# Designing a minibinder against toxin CcdB

A tyrosine ends the chain of the bacterial toxin CcdB, just beyond a short run of hydrophobic residues. The site studied here stretched from this tail to neighbouring loops bearing both nonpolar and charged side chains. All structures and binding outcomes were computed, and none was tested experimentally.

Target sequence: MARFDVYANPGNHAATTPYLLDVQSDLLNGLDSRMVIPLRSLKHFPKVKLSTQLTPIFTIEGEKYLLETPKMGAIPLRVLKSHVTSLAQAQDQITAAMDFLFQGY

Starting minibinder: SSPLEEALNLLKYFIIEYAEESGYSKEQVEIFRKRAEKFIEEALKSKEPRSLFEYMQLMKAVVFGNN

Here is the predicted structure of the unmutated complex.
């Protein structure tokens, strides 16, 4: 389990939001919760002007997903069972989106 | 449109989506949308420095806080 690992979302909205991105620092791996951001299928997002700085878009298994940064939240660690991939190579973009949310204007 | 305006409209989308999923009537959701649109219009005229998180909290208060 590492920061920026992507897990399947077992929750009620899995059809539209199939993944959860782990954004918790590895220094906090001892906690029973993880801070996550949902990854929403771009197909299920309306044609509204996107802020790619706030909600960057990533490709997972050939499909595009929007990082719903404003929906960041903590979930129980045991929810994160089905590892899918890592977005660690995009860490700068992800951390910039988080910074933009809290330090923007 | 500016980066701030784009971000505020996206925050509006998430807040209104939450309202729709929470079971508010279509009439109430349209009232909420108009409040969010007015909030954005006023925020874009303001020169006060705020984070997007602060804008989101203020927008929620304006949208849902009037009973």

The binder laid helix 1 along the target's loops and brought the start of helix 3 against its tail. Each variant was compared with the parent sequence, meaning the best design up to that point.

## Helix 1 and the start of helix 3

The first variant changed E to D at position 6, L to M at position 10 and R to K at position 50. E6 had formed a salt bridge with target K49, L10 had rested on target F45 and T55, and R50 had shared a backbone hydrogen bond with target Y105. Engineered together, the changes tightened predicted binding, and all were carried forward. These contacts survived, while D6 also reached target S51, M10 added target L50 and S51, and binder S1 hydrogen-bonded to target K49. Fuller coverage of this loop probably helped, though no single change could be credited.

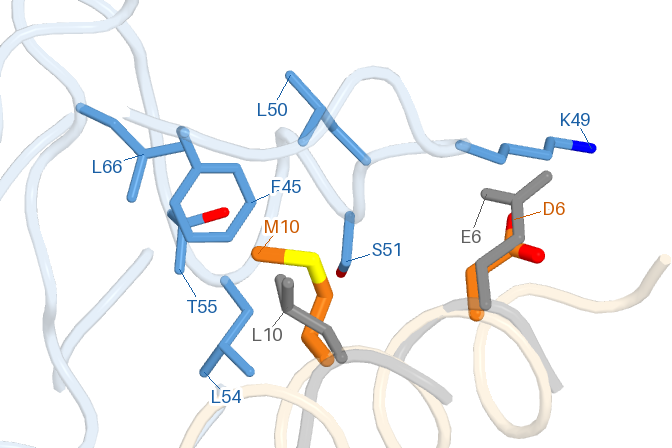
L to M at position 10 and E to D at position 6 near target F45, K49 and T55, with old side chains gray, new ones orange and target residues blue. In every panel, a dashed line is a polar contact in that particular model; some don't hold up in repeat predictions, and the text doesn't count them.

Next came E to Q at position 17 and L to M at position 52. E17 had paired with target R40 and K71, and L52 had nestled against target L54, F100 and L101. This variant showed much poorer predicted binding. Q17 kept only a hydrogen bond to R40, and M52 lost F100. Either the missing charge or the altered packing could have been responsible.

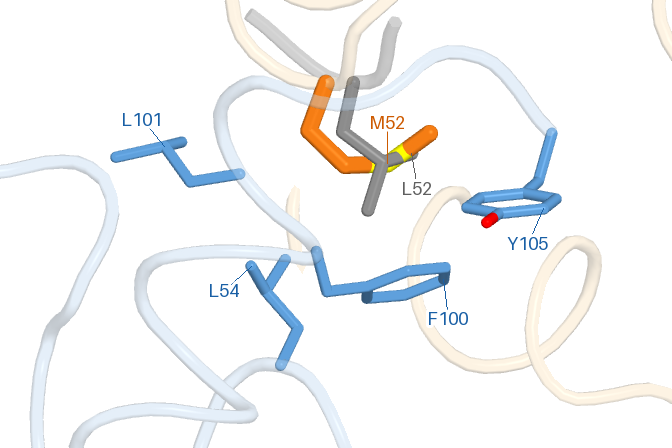
L to M at position 52, beside target L54, F100 and L101.

Y to D at position 55 replaced a residue with no steady target contact. Its modelled effect was to strengthen binding, and D55 joined the parent sequence. The aspartate made no steady contact either, although binder A7 took over from L52 in touching target L54. The contacts offered no clear explanation.

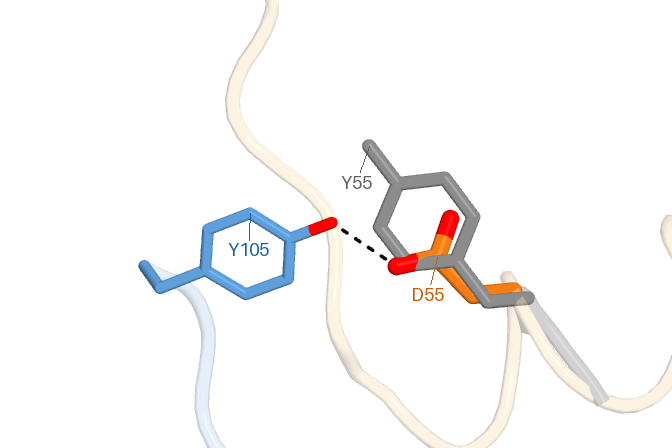
Y to D at position 55, with target Y105.

Y to E at position 13, F to L at position 53 and M to V at position 56 were tried together. Y13 had lain on target F45 and P46, F53 on target L101 and F102, and M56 had grazed target P70. In the model, this variant seemed to bind far less strongly than the parent sequence. E13 and V56 made no steady contacts, L53 lost its packing on L101, and the polar bonds to target K49 disappeared. Removing two aromatic rings plausibly left too little nonpolar contact.

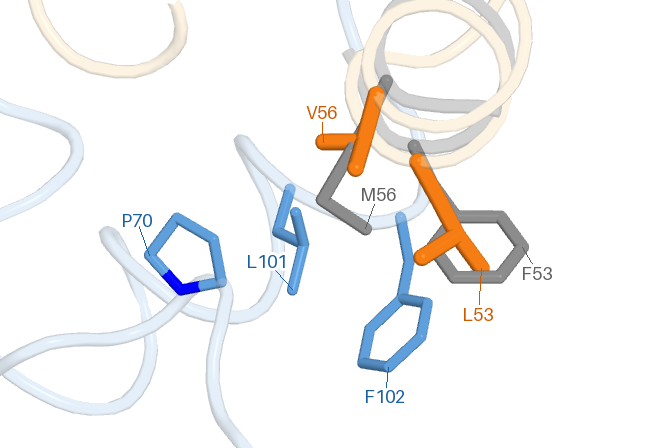
F to L at position 53 and M to V at position 56, near target P70, L101 and F102.

## The edges of the interface

D to W at position 6 replaced the salt-bridge partner of target K49. This change greatly weakened predicted binding. W6 still touched target K49 and S51, but the bridge and the hydrogen bond from binder S1 were gone. Bulk apparently could not substitute for a negative charge beside this lysine.

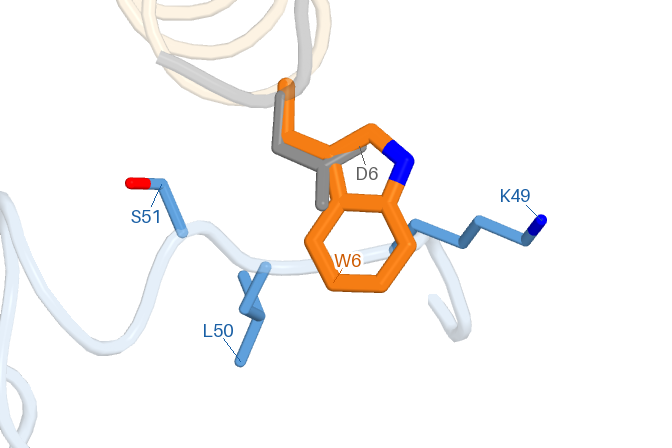
D to W at position 6, beside target K49, L50 and S51.

Under E to Y at position 21, where the glutamate had no steady partner, expected affinity went down. Y21 only brushed target H13, and binder F14 lost touch with target F45. The ring gained little, but the cause of the decline was unclear.

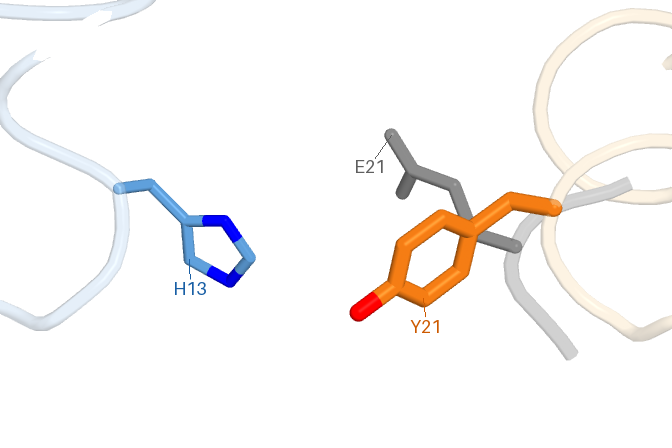
E to Y at position 21, near target H13.

S to I at position 51 altered a loop residue lying against target F102 and Q103. Built into the parent sequence, it roughly preserved predicted binding and was not retained. I51 touched only F102, and binder L52 lost its backbone hydrogen bond to target L101. The position appeared to tolerate a larger nonpolar group without profiting from it.

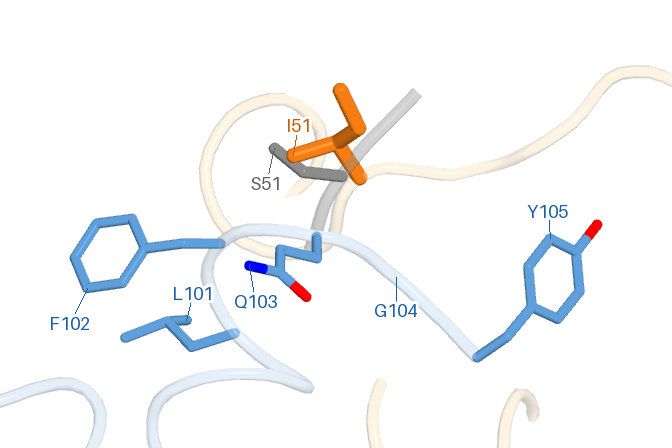
S to I at position 51, along target L101 to Y105.

## Around the terminal tyrosine

The next variant combined S to D at position 1, L to W at position 4 and A to L at position 7. S1 had hydrogen-bonded to target K49, L4 had touched target Y105, and A7 had sat against target L54 and F100. Computed binding was much poorer. W4 and L7 both contacted Y105, but D1 scarcely reached K49, and binder M10 and L11 lost target F45 and P70, respectively. The larger side chains may have nudged helix 1 out of place.

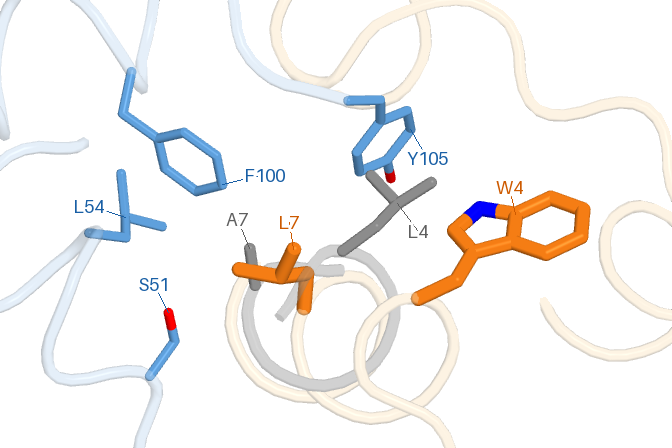
A to L at position 7 and L to W at position 4, near target L54, F100 and Y105.

K to R at position 50 and D to Y at position 55 restored two starting residues, alongside M to K at position 56. K50 had skimmed target Q103 and G104, D55 had no steady partner, and M56 had grazed target P70. What the trio did to predicted binding was weaken it. R50 and K56 made hydrogen bonds to the backbone of target Y105 and P70, respectively, yet binder A7 lost target L54. Undoing the earlier gain at position 55 may have contributed.

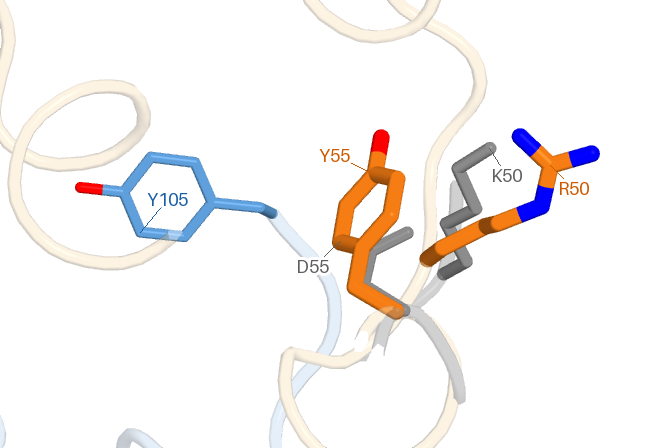
K to R at position 50 and D to Y at position 55, with target Y105.

L to E at position 4 and L to I at position 11 replaced leucines touching target Y105 and P70, respectively. This variant appeared to bind more strongly in the model and became the parent sequence. E4 stayed against Y105, I11 moved onto target L54, and binder M56 settled on P70. Branched isoleucine may have fitted this hydrophobic surface better, but neither change was tested alone.

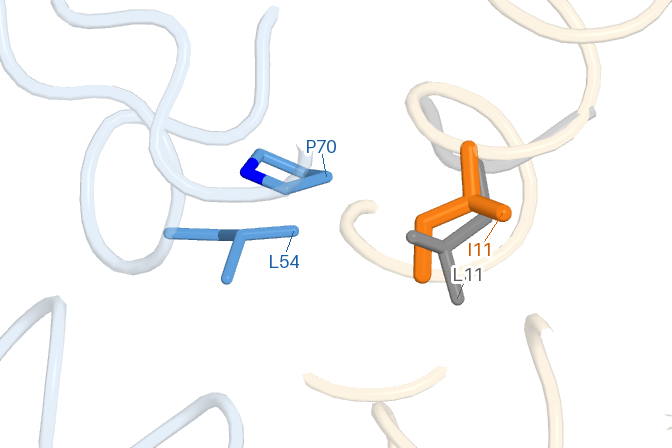
L to I at position 11, with target L54 and P70.

Y to F at position 13 came with P to K at position 49 and K to L at position 50. Y13 had covered target F45 and P46, P49 had barely met target Y105, and K50 had both packed and backbone-bonded with Y105. Together, these changes weakened predicted binding. F13 kept the ring contacts and added target R40, and the binder's new K49 touched Y105. However, L50 lost the backbone bond and binder D55 lost contact with Y105, suggesting a looser hold on the tail.

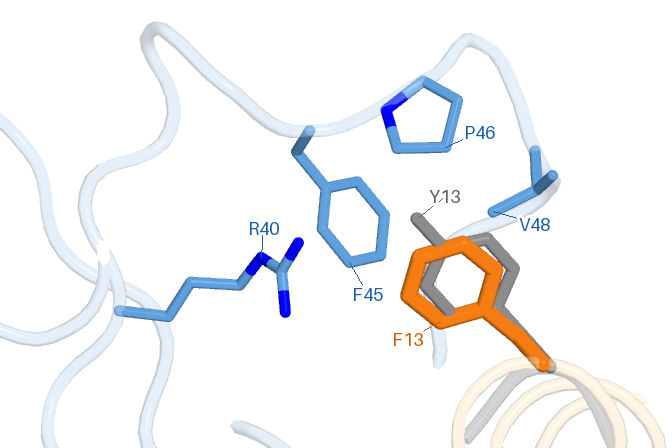
Y to F at position 13, beside target R40, F45 and P46.

## The surface around P70 and K71

F to M at position 14 and M to E at position 56 replaced two residues on target P70, with F14 also touching target T55, E68 and K71. Under these changes, expected affinity fell sharply. No reliable pose emerged. Losing a broad ring and placing a charge against proline could each have been costly.

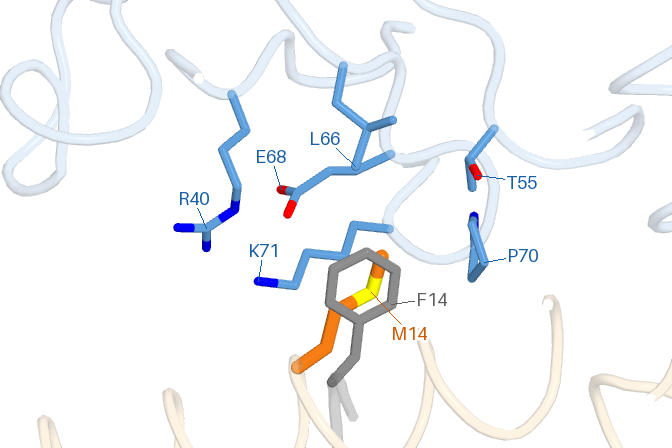
F to M at position 14, among target T55, E68, P70 and K71.

E to Y at position 17 replaced the partner of target R40 and K71. Introduced alone, it drastically loosened predicted binding. The model could not place the binder confidently. As with glutamine earlier, a neutral side chain could not form the salt bridges, which suggested that the charge mattered.

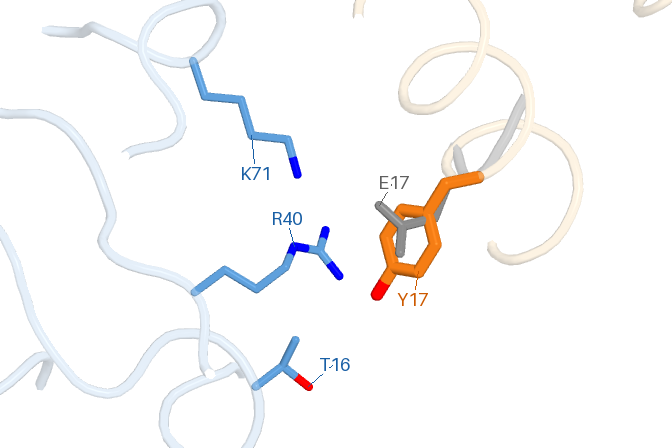
E to Y at position 17, overlaid on the earlier design's pose near target R40 and K71.

## The hydrophobic patch before the tail

D to Q at position 6, M to K at position 10 and L to F at position 52 were combined. D6 had paired with target K49, M10 had rested on target F45 and L50, and L52 on target F100, L101 and Y105. The variant showed far poorer predicted binding. Its pose was uncertain, so a lost salt bridge, a buried charge and crowding all remained possible causes.

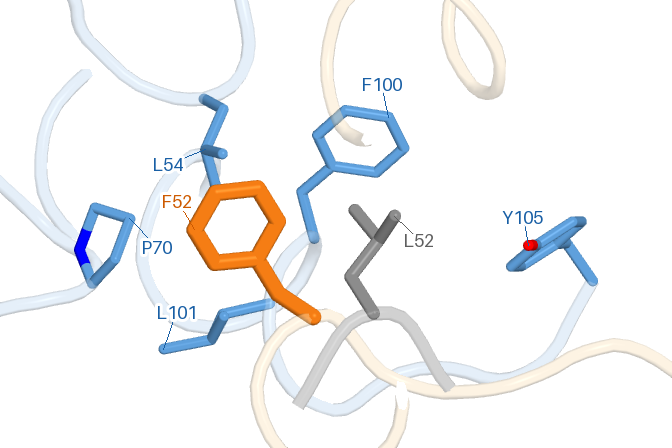
L to F at position 52, overlaid on the earlier design's pose near target F100, L101 and Y105.

K to A at position 50 and L to S at position 52 shortened two residues touching target Y105, with L52 also covering target F100 and L101. Their computed effect was to weaken binding greatly. S52 hydrogen-bonded to Y105 but lost F100, while A50 lost the backbone bond to Y105. A small polar residue probably filled this oily patch poorly.

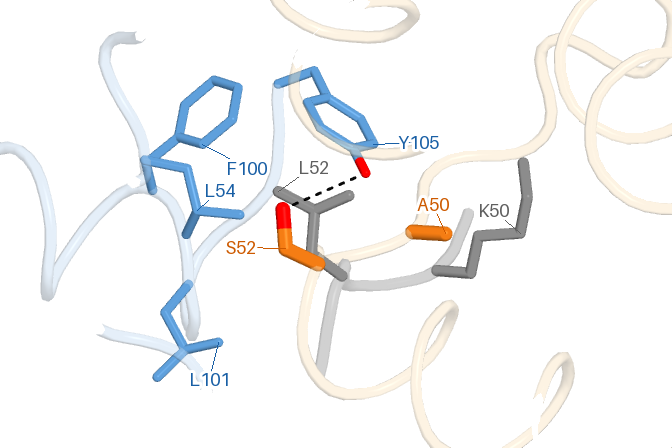
L to S at position 52 and K to A at position 50, near target F100, L101 and Y105.

S to E at position 51 replaced a serine resting on target F102. This variant seemed to bind far less strongly in the model. E51 made only glancing contacts along target L101 to Y105. Since isoleucine had been tolerated, the likely problem was negative charge near nonpolar residues and the target's terminal carboxylate.

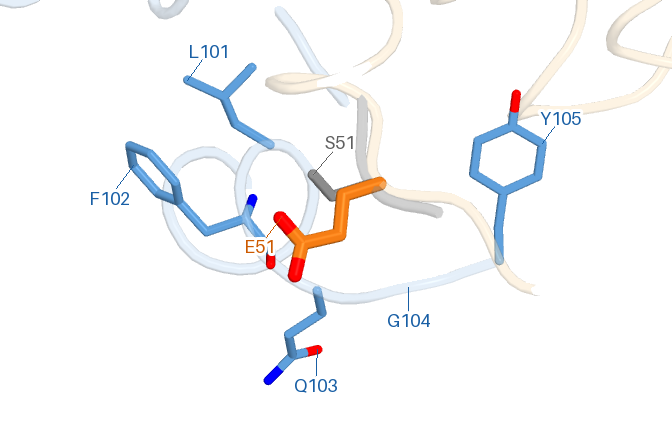
S to E at position 51, along target L101 to Y105.

## What the target wants

The best design carried E4, D6, M10, I11, K50 and D55. It had a confidently modelled interface and was predicted to bind far better than the start.

Final sequence: SSPEEDALNMIKYFIIEYAEESGYSKEQVEIFRKRAEKFIEEALKSKEPKSLFEDMQLMKAVVFGNN

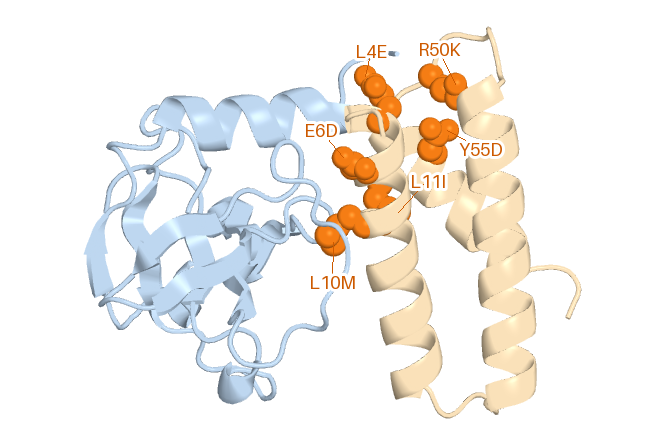
The final complex, with the target pale blue, the binder pale orange and side chains that differ from the start as orange spheres.

The predictions favored acidic residues at binder positions 6 and 17, facing target K49 and the R40/K71 pair. Between them, they favored small A7 and nonpolar M10 and I11 against target F45, L50, L54 and F100, with rings at positions 13 and 14 covering target F45, P46 and P70, though much of this evidence came from combined changes.

At the tail, the preferred arrangement placed binder L52 and F53 on target F100 to F102, with backbone bonds to target L101 and Y105. Binder M56 covered target P70, and aspartate did better than tyrosine at position 55, eventually hydrogen-bonding to Y105. The predictions argued against neutralizing positions 6 or 17, putting glutamate at 51, replacing L52, or adding bulk at the edges merely to gain contact.